# Mutational analysis of an antibody Fv modelled against porcine fetuin-A

## The starting design

The starting design is an antibody Fv modelled against a cystatin-type domain of pig alpha-2-HS-glycoprotein, or fetuin-A. All structures are computed, and each reported effect reflects a prediction of interface quality rather than a measurement.

Target sequence: KVCPNCPLLAPLNDSRVVHAAESALAAFNAQSNGSYLQLVEISRAQLVPLSASVSVEFAVAVTDCVAKEAYSPTKCNLLVEKQYGFCKGTVTAKVNEEDVAVTCTVFQTQPV

Starting design: VH: QITLKESGPTLVKPTQTLTLTCTVSGFSLTSYNVHWIRQPPGKALEWLGVIYNTGGMYYNAAFMSRLTITKDNSKNQVVLTMNNMDPVDTATYYCARLGRYSLKFDYWGQGTLVTVSS VL: DIQMTQSPSSLSASVGDRVTITCKASQDINNNLAWYQQKPGKAPKLLIYDASNRFTGVPDRFSGSGYGTDFTFTISSLQPEDIATYFCQQLNELPLTFGQGTKLEIK

Numbering is sequential along each chain and follows no antibody scheme. Binder residues are marked HC (heavy chain) or LC (light chain); unmarked residues belong to the target.

The Fv sits over the target loop from Lys94 to Glu97. HC Leu98 and HC Leu103 lie against Val95 and Asn96, LC Leu96 meets Val95, and LC Leu94 spans Ala93 to Val95. HC Asn33 hydrogen-bonds to the Asn96 backbone.

CDR-H2 extends the interface onto the neighbouring strands and helix. HC Tyr52 covers Ala93, Glu97 and Glu98 and hydrogen-bonds to the Lys94 backbone, while HC Thr54 hydrogen-bonds to Glu98. HC Tyr58 rests on Ala52 and Ala93, and HC Met57 reaches Arg16 in the helix.

## HC Ser31Asp/Arg100Lys

The first mutant adds an acid to CDR-H1 and exchanges basic residues in CDR-H3. Neither original side chain has a steady partner on the target. The variant is predicted to bind about as well as the starting design, which remains the current lead. HC Asp31 stays unengaged, HC Lys100 only grazes Asn96, and HC Tyr52 gains contact with Asn96. The mutations appear too peripheral to matter.

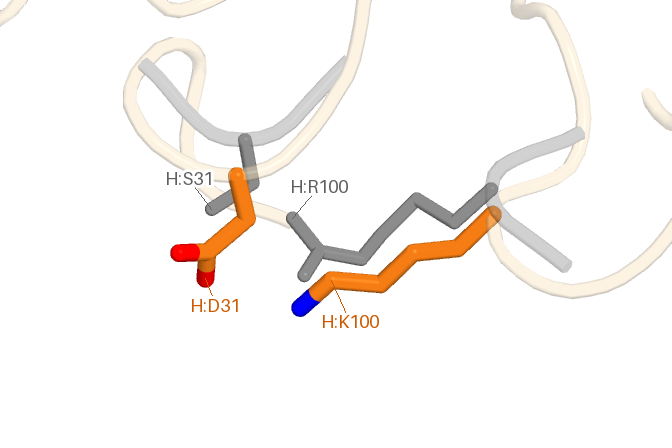
HC Ser31Asp/Arg100Lys is shown with old side chains in gray and new ones in orange; target residues, blue in the close-ups, are too distant to be drawn here. In every panel, a dashed line is a polar contact in that particular model; the text follows the consensus of the predictions, so the two can differ.

## HC Asn53Lys/Ser102Arg and LC Glu93Asn

HC Asn53 and HC Ser102 make no lasting contact, and LC Glu93 merely brushes Val95. With all three replaced, modelled binding holds steady, and the lead is unchanged. The new basic side chains find no partners, and LC Asn93 stays marginal. Elsewhere, HC Thr54 gains a backbone hydrogen bond with His19 and HC Ala61 meets Leu50, while HC Leu98 leaves Val95. Unpaired positive charge seems to offer little.

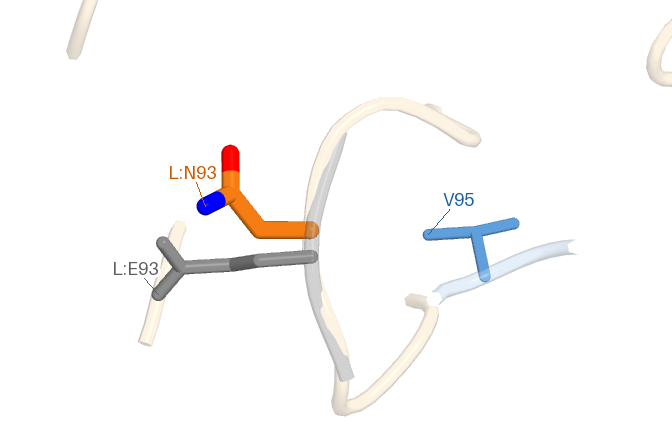
LC Glu93Asn is shown beside target Val95.

## HC Gly56His and LC Leu94Lys

HC Gly56 lies just within reach of His19 and Glu98, while LC Leu94 covers Ala93, Lys94 and Val95. The predicted outcome is a large loss of binding, and the mutant is dropped. It cannot be placed reliably on the target, so its contacts are unknown. Histidine may crowd a tight space, and lysine may bring charge into a nonpolar contact, but their effects cannot be separated.

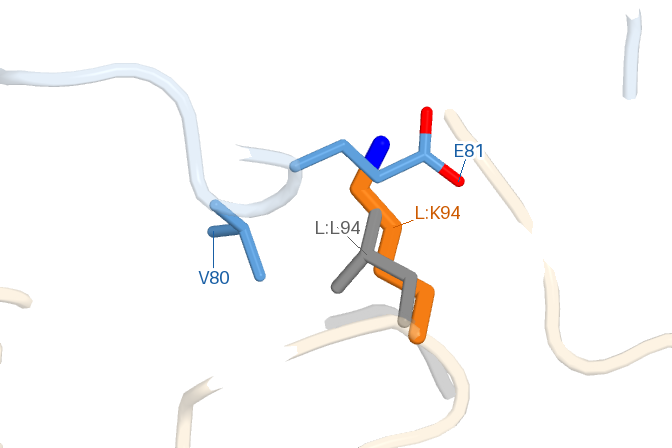
LC Leu94Lys is shown with target Val80 and Glu81, the previous binder superimposed on the new pose.

## HC Asn33Lys

This mutation replaces the CDR-H1 asparagine that hydrogen-bonds to the Asn96 backbone. We would expect binding on par with that of the current lead, which is retained. Lysine keeps the bond and also lies against Asn96. HC Tyr58 gains Glu98 and HC Ala61 gains Leu50, but CDR-H2 gives up contacts with Ala93, Arg16 and Ala52. The gains and losses plausibly cancel.

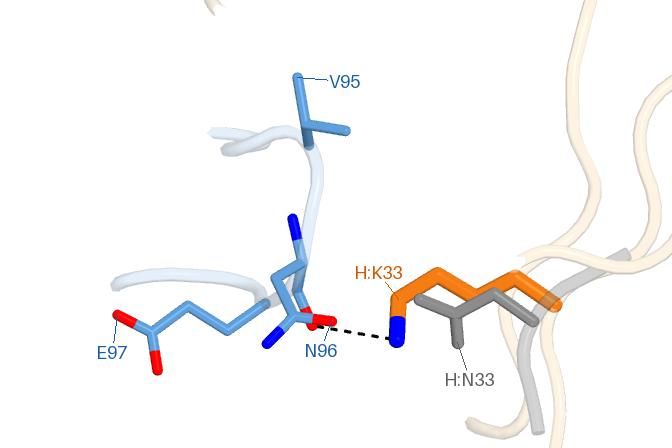
HC Asn33Lys is shown with target Val95, Asn96 and Glu97.

## HC Leu98Phe

An aromatic ring replaces the CDR-H3 leucine that sits against Val95 and Asn96. Predicted affinity stands slightly above that of the current lead, and the mutation is carried forward. HC Phe98 touches the same residues, and HC Tyr52 now also meets Asn96. The larger side chain may fill the space beside the loop a little better in this background.

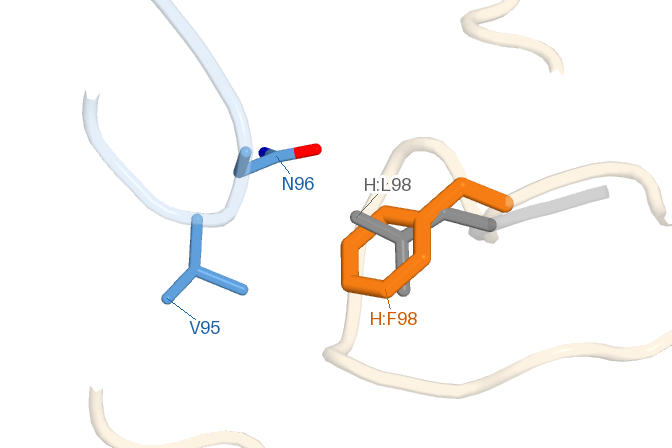
HC Leu98Phe is shown with target Val95 and Asn96.

## HC Thr54Asn/Gly56Arg

In the current lead, HC Thr54 hydrogen-bonds to Glu98, and the backbone of HC Gly56 to His19. The variant is predicted to bind far worse and is set aside. No dependable pose emerges. This is again a bulky replacement for the glycine, which suggests limited room near the helix, although disturbing the threonine's bond could also be responsible.

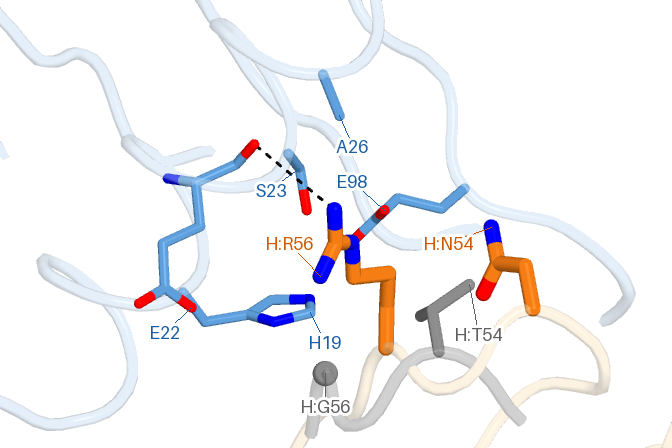
HC Thr54Asn/Gly56Arg is shown with target His19, Glu22, Ser23, Ala26 and Glu98.

## HC Arg100Lys

This exchange now appears alone, at an arginine that still lacks a steady partner. Computed binding holds level, and the lead stays. Lysine is equally unengaged, and HC Tyr52 loses contact with Ala93 at no evident cost. As in the first mutant, the choice of basic residue seems unimportant.

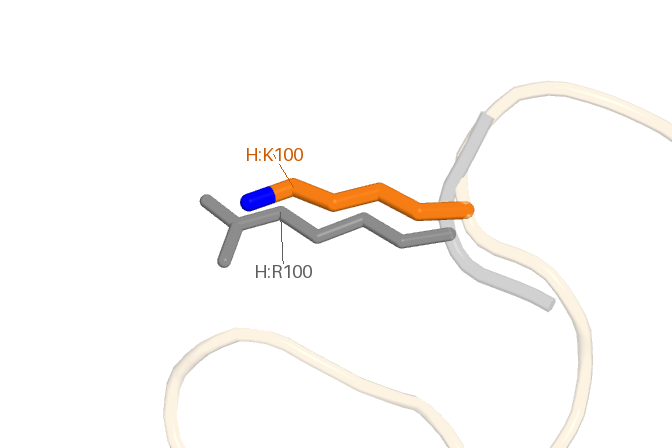
HC Arg100Lys is shown with no target residue near enough to draw.

## HC Tyr52Phe/Tyr101Lys

HC Tyr52 lies across Ala93, Asn96, Glu97 and Glu98 and bonds to the Lys94 backbone, whereas HC Tyr101 has no stable contact. The outcome is a slight predicted gain in binding, and this mutant becomes the current lead.

HC Phe52 keeps the ring contacts without the hydrogen bond, and HC Lys101 remains free. HC Tyr58 now touches and hydrogen-bonds to Glu98, and HC Tyr59 reaches Arg16. Removing the hydroxyl may let CDR-H2 settle more favorably, though neither mutation is tested alone.

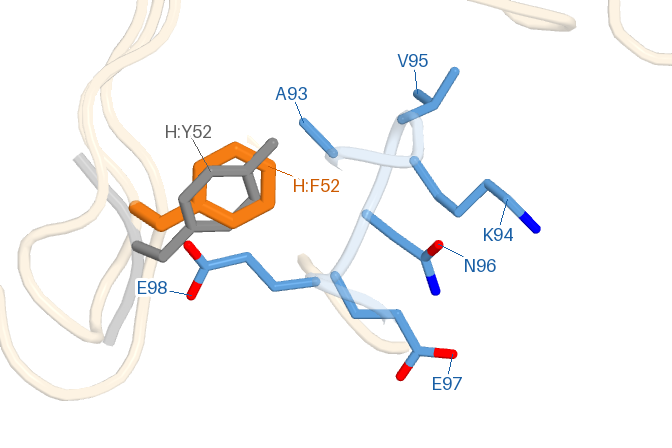
HC Tyr52Phe is shown with target residues Ala93 through Glu98.

## HC Arg100Gln

In the new lead, HC Arg100 makes a backbone hydrogen bond with Asn96. For the glutamine variant, we would expect binding comparable to the lead's, and arginine stays. The bond survives, as suits an interaction that needs no particular side chain. Contacts from HC Met57 to Arg16, HC Tyr58 to Ala52 and HC Met64 to Leu47 disappear without an apparent penalty.

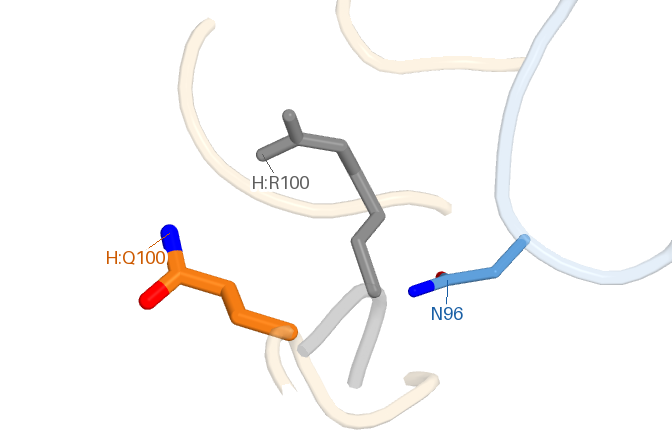
HC Arg100Gln is shown beside target Asn96.

## HC Asn33Glu/Tyr58Met

HC Asn33 bonds to the Asn96 backbone, while HC Tyr58 covers Ala52, Ala93 and Glu98 and hydrogen-bonds to the last. Predicted affinity after these mutations stands far below that of the current lead, and both are discarded. The pose is too uncertain to interpret. Methionine lacks the tyrosine's ring and hydroxyl, and glutamate may be unwelcome near the acidic Glu97 and Glu98; either could explain the loss.

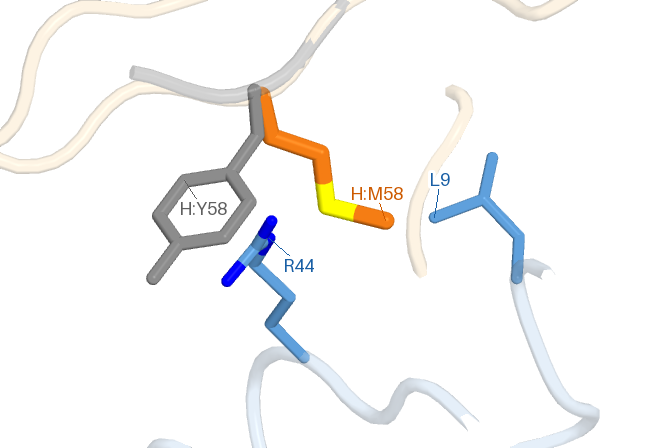
HC Tyr58Met is shown with target Leu9 and Arg44, the previous binder superimposed on the new pose.

## HC Phe52Arg/Tyr58Phe

Both original rings touch Ala93 and Glu98, with HC Phe52 extending to Asn96 and Glu97 and HC Tyr58 to Ala52. The variant binds far worse in the model and is not kept. Its placement is unreliable. Although arginine might seem suited to the nearby acids, it may substitute poorly for a flat nonpolar ring. HC Phe58 also lacks a hydroxyl to offer Glu98, so the cause remains ambiguous.

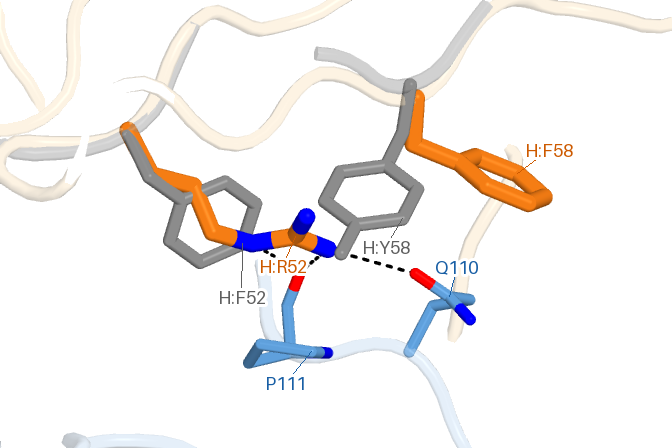
HC Phe52Arg/Tyr58Phe is shown with target Gln110 and Pro111, the previous binder superimposed on the new pose.

## HC Met57Glu/Phe98Leu

An acid replaces the methionine lying against Arg16, and leucine returns in place of the ring beside Val95 and Asn96. Modelled binding rises slightly, making this the current lead. HC Glu57 keeps the Arg16 contact and adds a hydrogen bond to Ser15. HC Leu98 touches the same residues as the ring did, and HC Leu103 regains Val95. Glutamate plausibly suits this polar, basic end of the helix, although this pair alone cannot assign the credit.

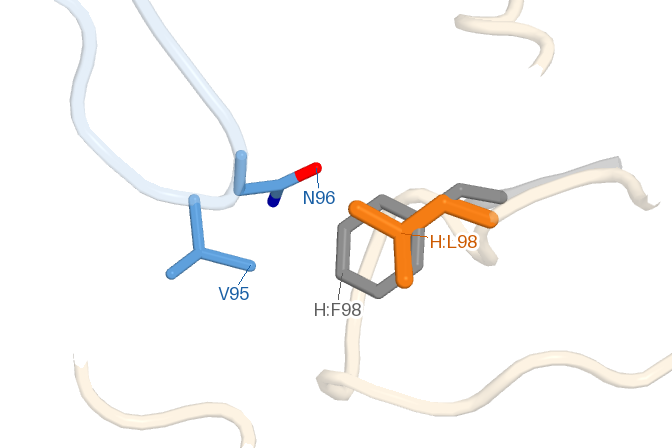
HC Phe98Leu is shown with target Val95 and Asn96.

## HC Phe52Tyr/Phe105Leu

HC Phe52 now rests on Ala93, Glu97 and Glu98, and HC Phe105 has no persistent target contact. The computed outcome is a loss of binding, so the lead is kept. HC Tyr52 recovers its bond to the Lys94 backbone, but HC Asn33 loses its bond to Asn96 and LC Leu94 leaves Val95. HC Leu105 remains unengaged. Either the hydroxyl or altered support beneath CDR-H3 may disturb the fit around the loop.

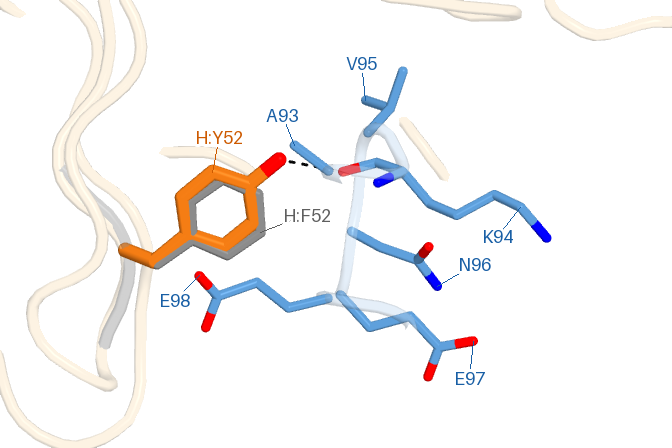
HC Phe52Tyr is shown with target residues Ala93 through Glu98.

## HC Leu98Phe and LC Glu93Tyr

HC Leu98 contacts Val95 and Asn96, while LC Glu93 only skims Val95. With aromatic residues at both sites, expected binding is on par with the current lead's, and neither is adopted. Each new residue keeps its predecessor's contacts, but HC Leu103 loses Val95. The small earlier advantage of HC Phe98 may therefore depend on its surroundings.

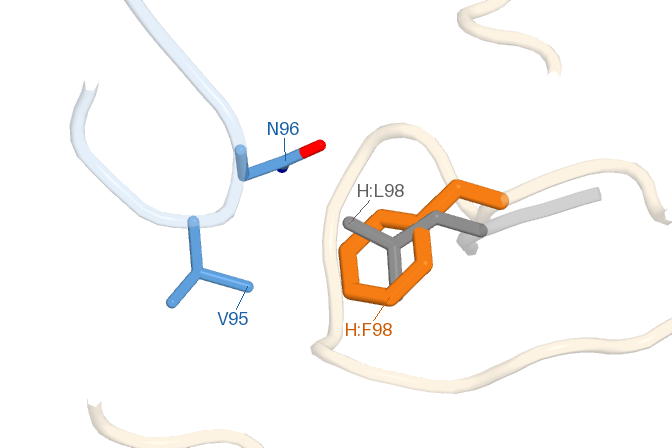
HC Leu98Phe is shown next to target Val95 and Asn96.

## HC Phe52Tyr/Gly56Ser

These mutations alter the ring over Ala93, Glu97 and Glu98 and the glycine whose backbone bonds to His19. Modelled affinity stands far below that of the current lead, which is retained.

HC Tyr52 again bonds to the Lys94 backbone, and HC Ser56 hydrogen-bonds to His19 and Glu98. However, HC Thr54 loses Glu98, and HC Glu57 loses both Ser15 and Arg16, so the new bonds appear to displace existing ones. Every replacement of HC Gly56 accompanies a large predicted loss, suggesting that its small size or backbone freedom matters, although it is never changed alone.

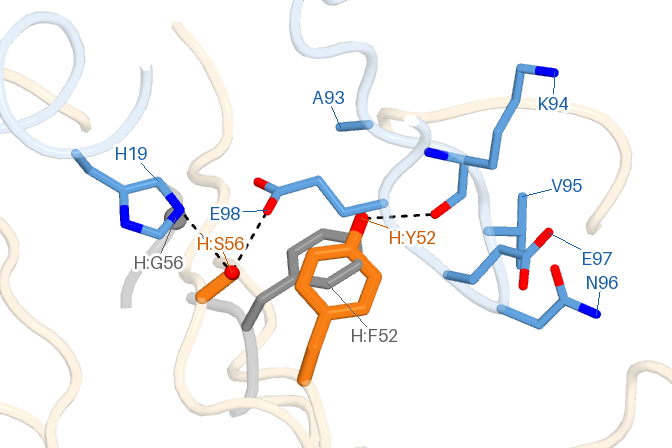
HC Phe52Tyr/Gly56Ser is shown with target His19 and Ala93 through Glu98.

## HC Glu57Met

This reversion removes the glutamate that bonds to Ser15 and lies against Arg16. The variant is predicted to bind worse, and glutamate stays. Methionine makes only glancing contact with those residues, and HC Gly56 loses its bond to His19, though LC Leu94 picks up Ala52. This isolated change supports a contribution from HC Glu57 itself, probably through holding CDR-H2 against the helix.

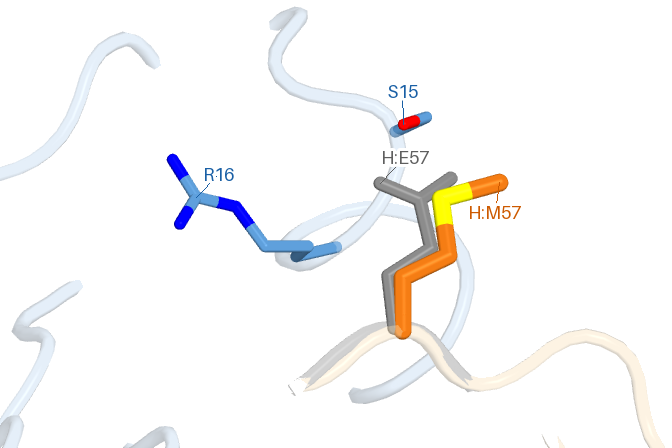
HC Glu57Met is shown with target Ser15 and Arg16.

## HC Tyr59Glu/Gly99Thr

HC Tyr59 leans on Arg16, and HC Gly99 scarcely reaches Asn96. With both mutated, binding holds steady in the model, and the lead is unchanged. HC Glu59 forms a salt bridge with Arg16, while HC Thr99 remains marginal. Among other shifts, HC Glu57 loses its Ser15 bond and HC Leu98 leaves Asn96, which may offset the new charge pair.

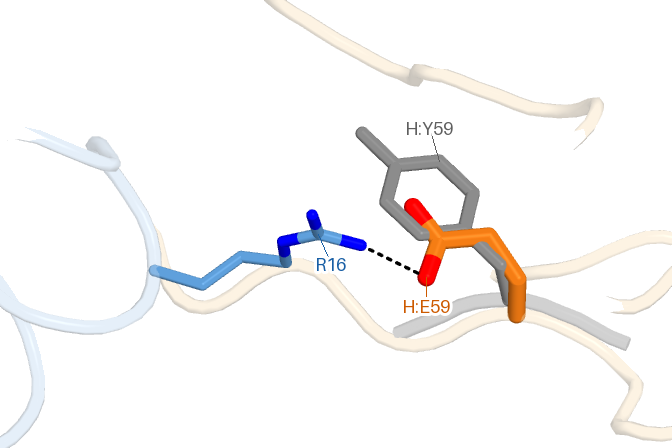
HC Tyr59Glu is shown beside target Arg16.

## HC Asn53Tyr/Gly99Ala and LC Glu93Lys

HC Asn53 has no steady partner, while HC Gly99 and LC Glu93 graze Asn96 and Val95, respectively. The predicted outcome is a gain in binding, and all three mutations are carried forward. HC Tyr53 lies against Glu97 and hydrogen-bonds to it, which lysine at this position did not do. HC Ala99 makes no lasting contact, and LC Lys93 still only brushes Val95. The tyrosine is the likeliest contributor, but no mutant isolates it.

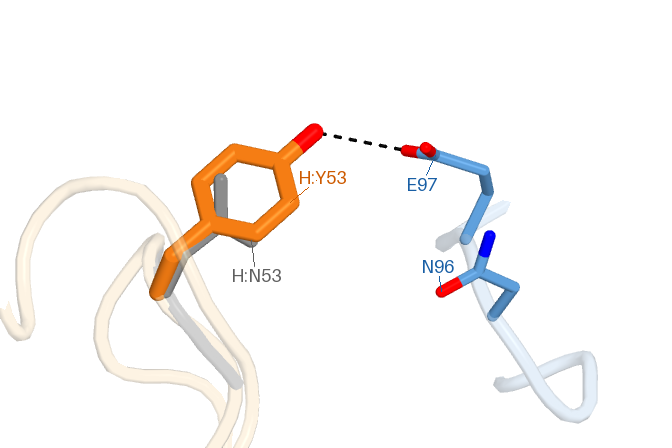
HC Asn53Tyr is shown with target Asn96 and Glu97.

## The final design

The best design overall carries HC Tyr52Phe/Asn53Tyr/Met57Glu/Gly99Ala/Tyr101Lys and LC Glu93Lys. It is predicted to bind far better than the starting design. Its interface is modelled with confidence and includes a salt bridge from HC Arg100 to Glu97 and a framework contact from HC Met64 to Pro49.

Final design: VH: QITLKESGPTLVKPTQTLTLTCTVSGFSLTSYNVHWIRQPPGKALEWLGVIFYTGGEYYNAAFMSRLTITKDNSKNQVVLTMNNMDPVDTATYYCARLARKSLKFDYWGQGTLVTVSS VL: DIQMTQSPSSLSASVGDRVTITCKASQDINNNLAWYQQKPGKAPKLLIYDASNRFTGVPDRFSGSGYGTDFTFTISSLQPEDIATYFCQQLNKLPLTFGQGTKLEIK

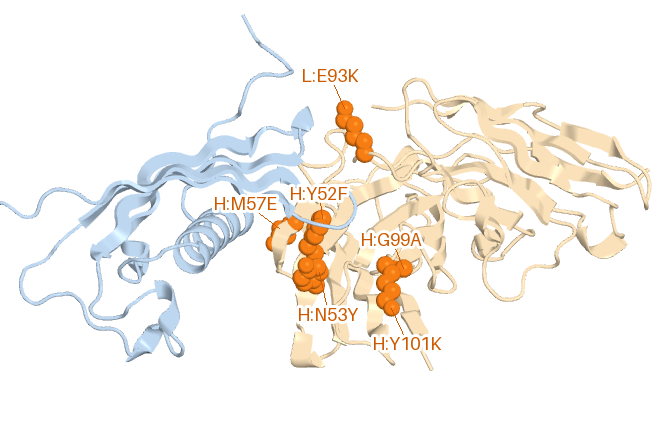
The final complex is shown with the target in pale blue, the binder in pale orange and side chains that differ from the start as orange spheres.

## What the target asks of a binder

The predictions favor nonpolar side chains around Val95, supplied by HC Leu98, HC Leu103, LC Leu94 and LC Leu96, with phenylalanine also acceptable at HC position 98. Across Ala93, Glu97 and Glu98, they favor aromatic rings and neutral hydrogen-bond donors: HC Phe52 for packing, HC Tyr53 toward Glu97, and HC Thr54 and HC Tyr58 toward Glu98. At the helix, they favor HC Gly56 beside His19 and HC Glu57 beside Ser15 and Arg16, the latter supported by a single reversion.

They argue most consistently against replacing HC Gly56. Lysine at LC position 94, glutamate at HC position 33, arginine at HC position 52, and replacement of HC Thr54 or HC Tyr58 also warrant caution, though each occurs only in a combined mutant. Changing the charge of unengaged residues appears to offer little, and a new hydrogen bond or salt bridge brings no predicted gain in the mutants where neighbouring contacts are lost alongside it.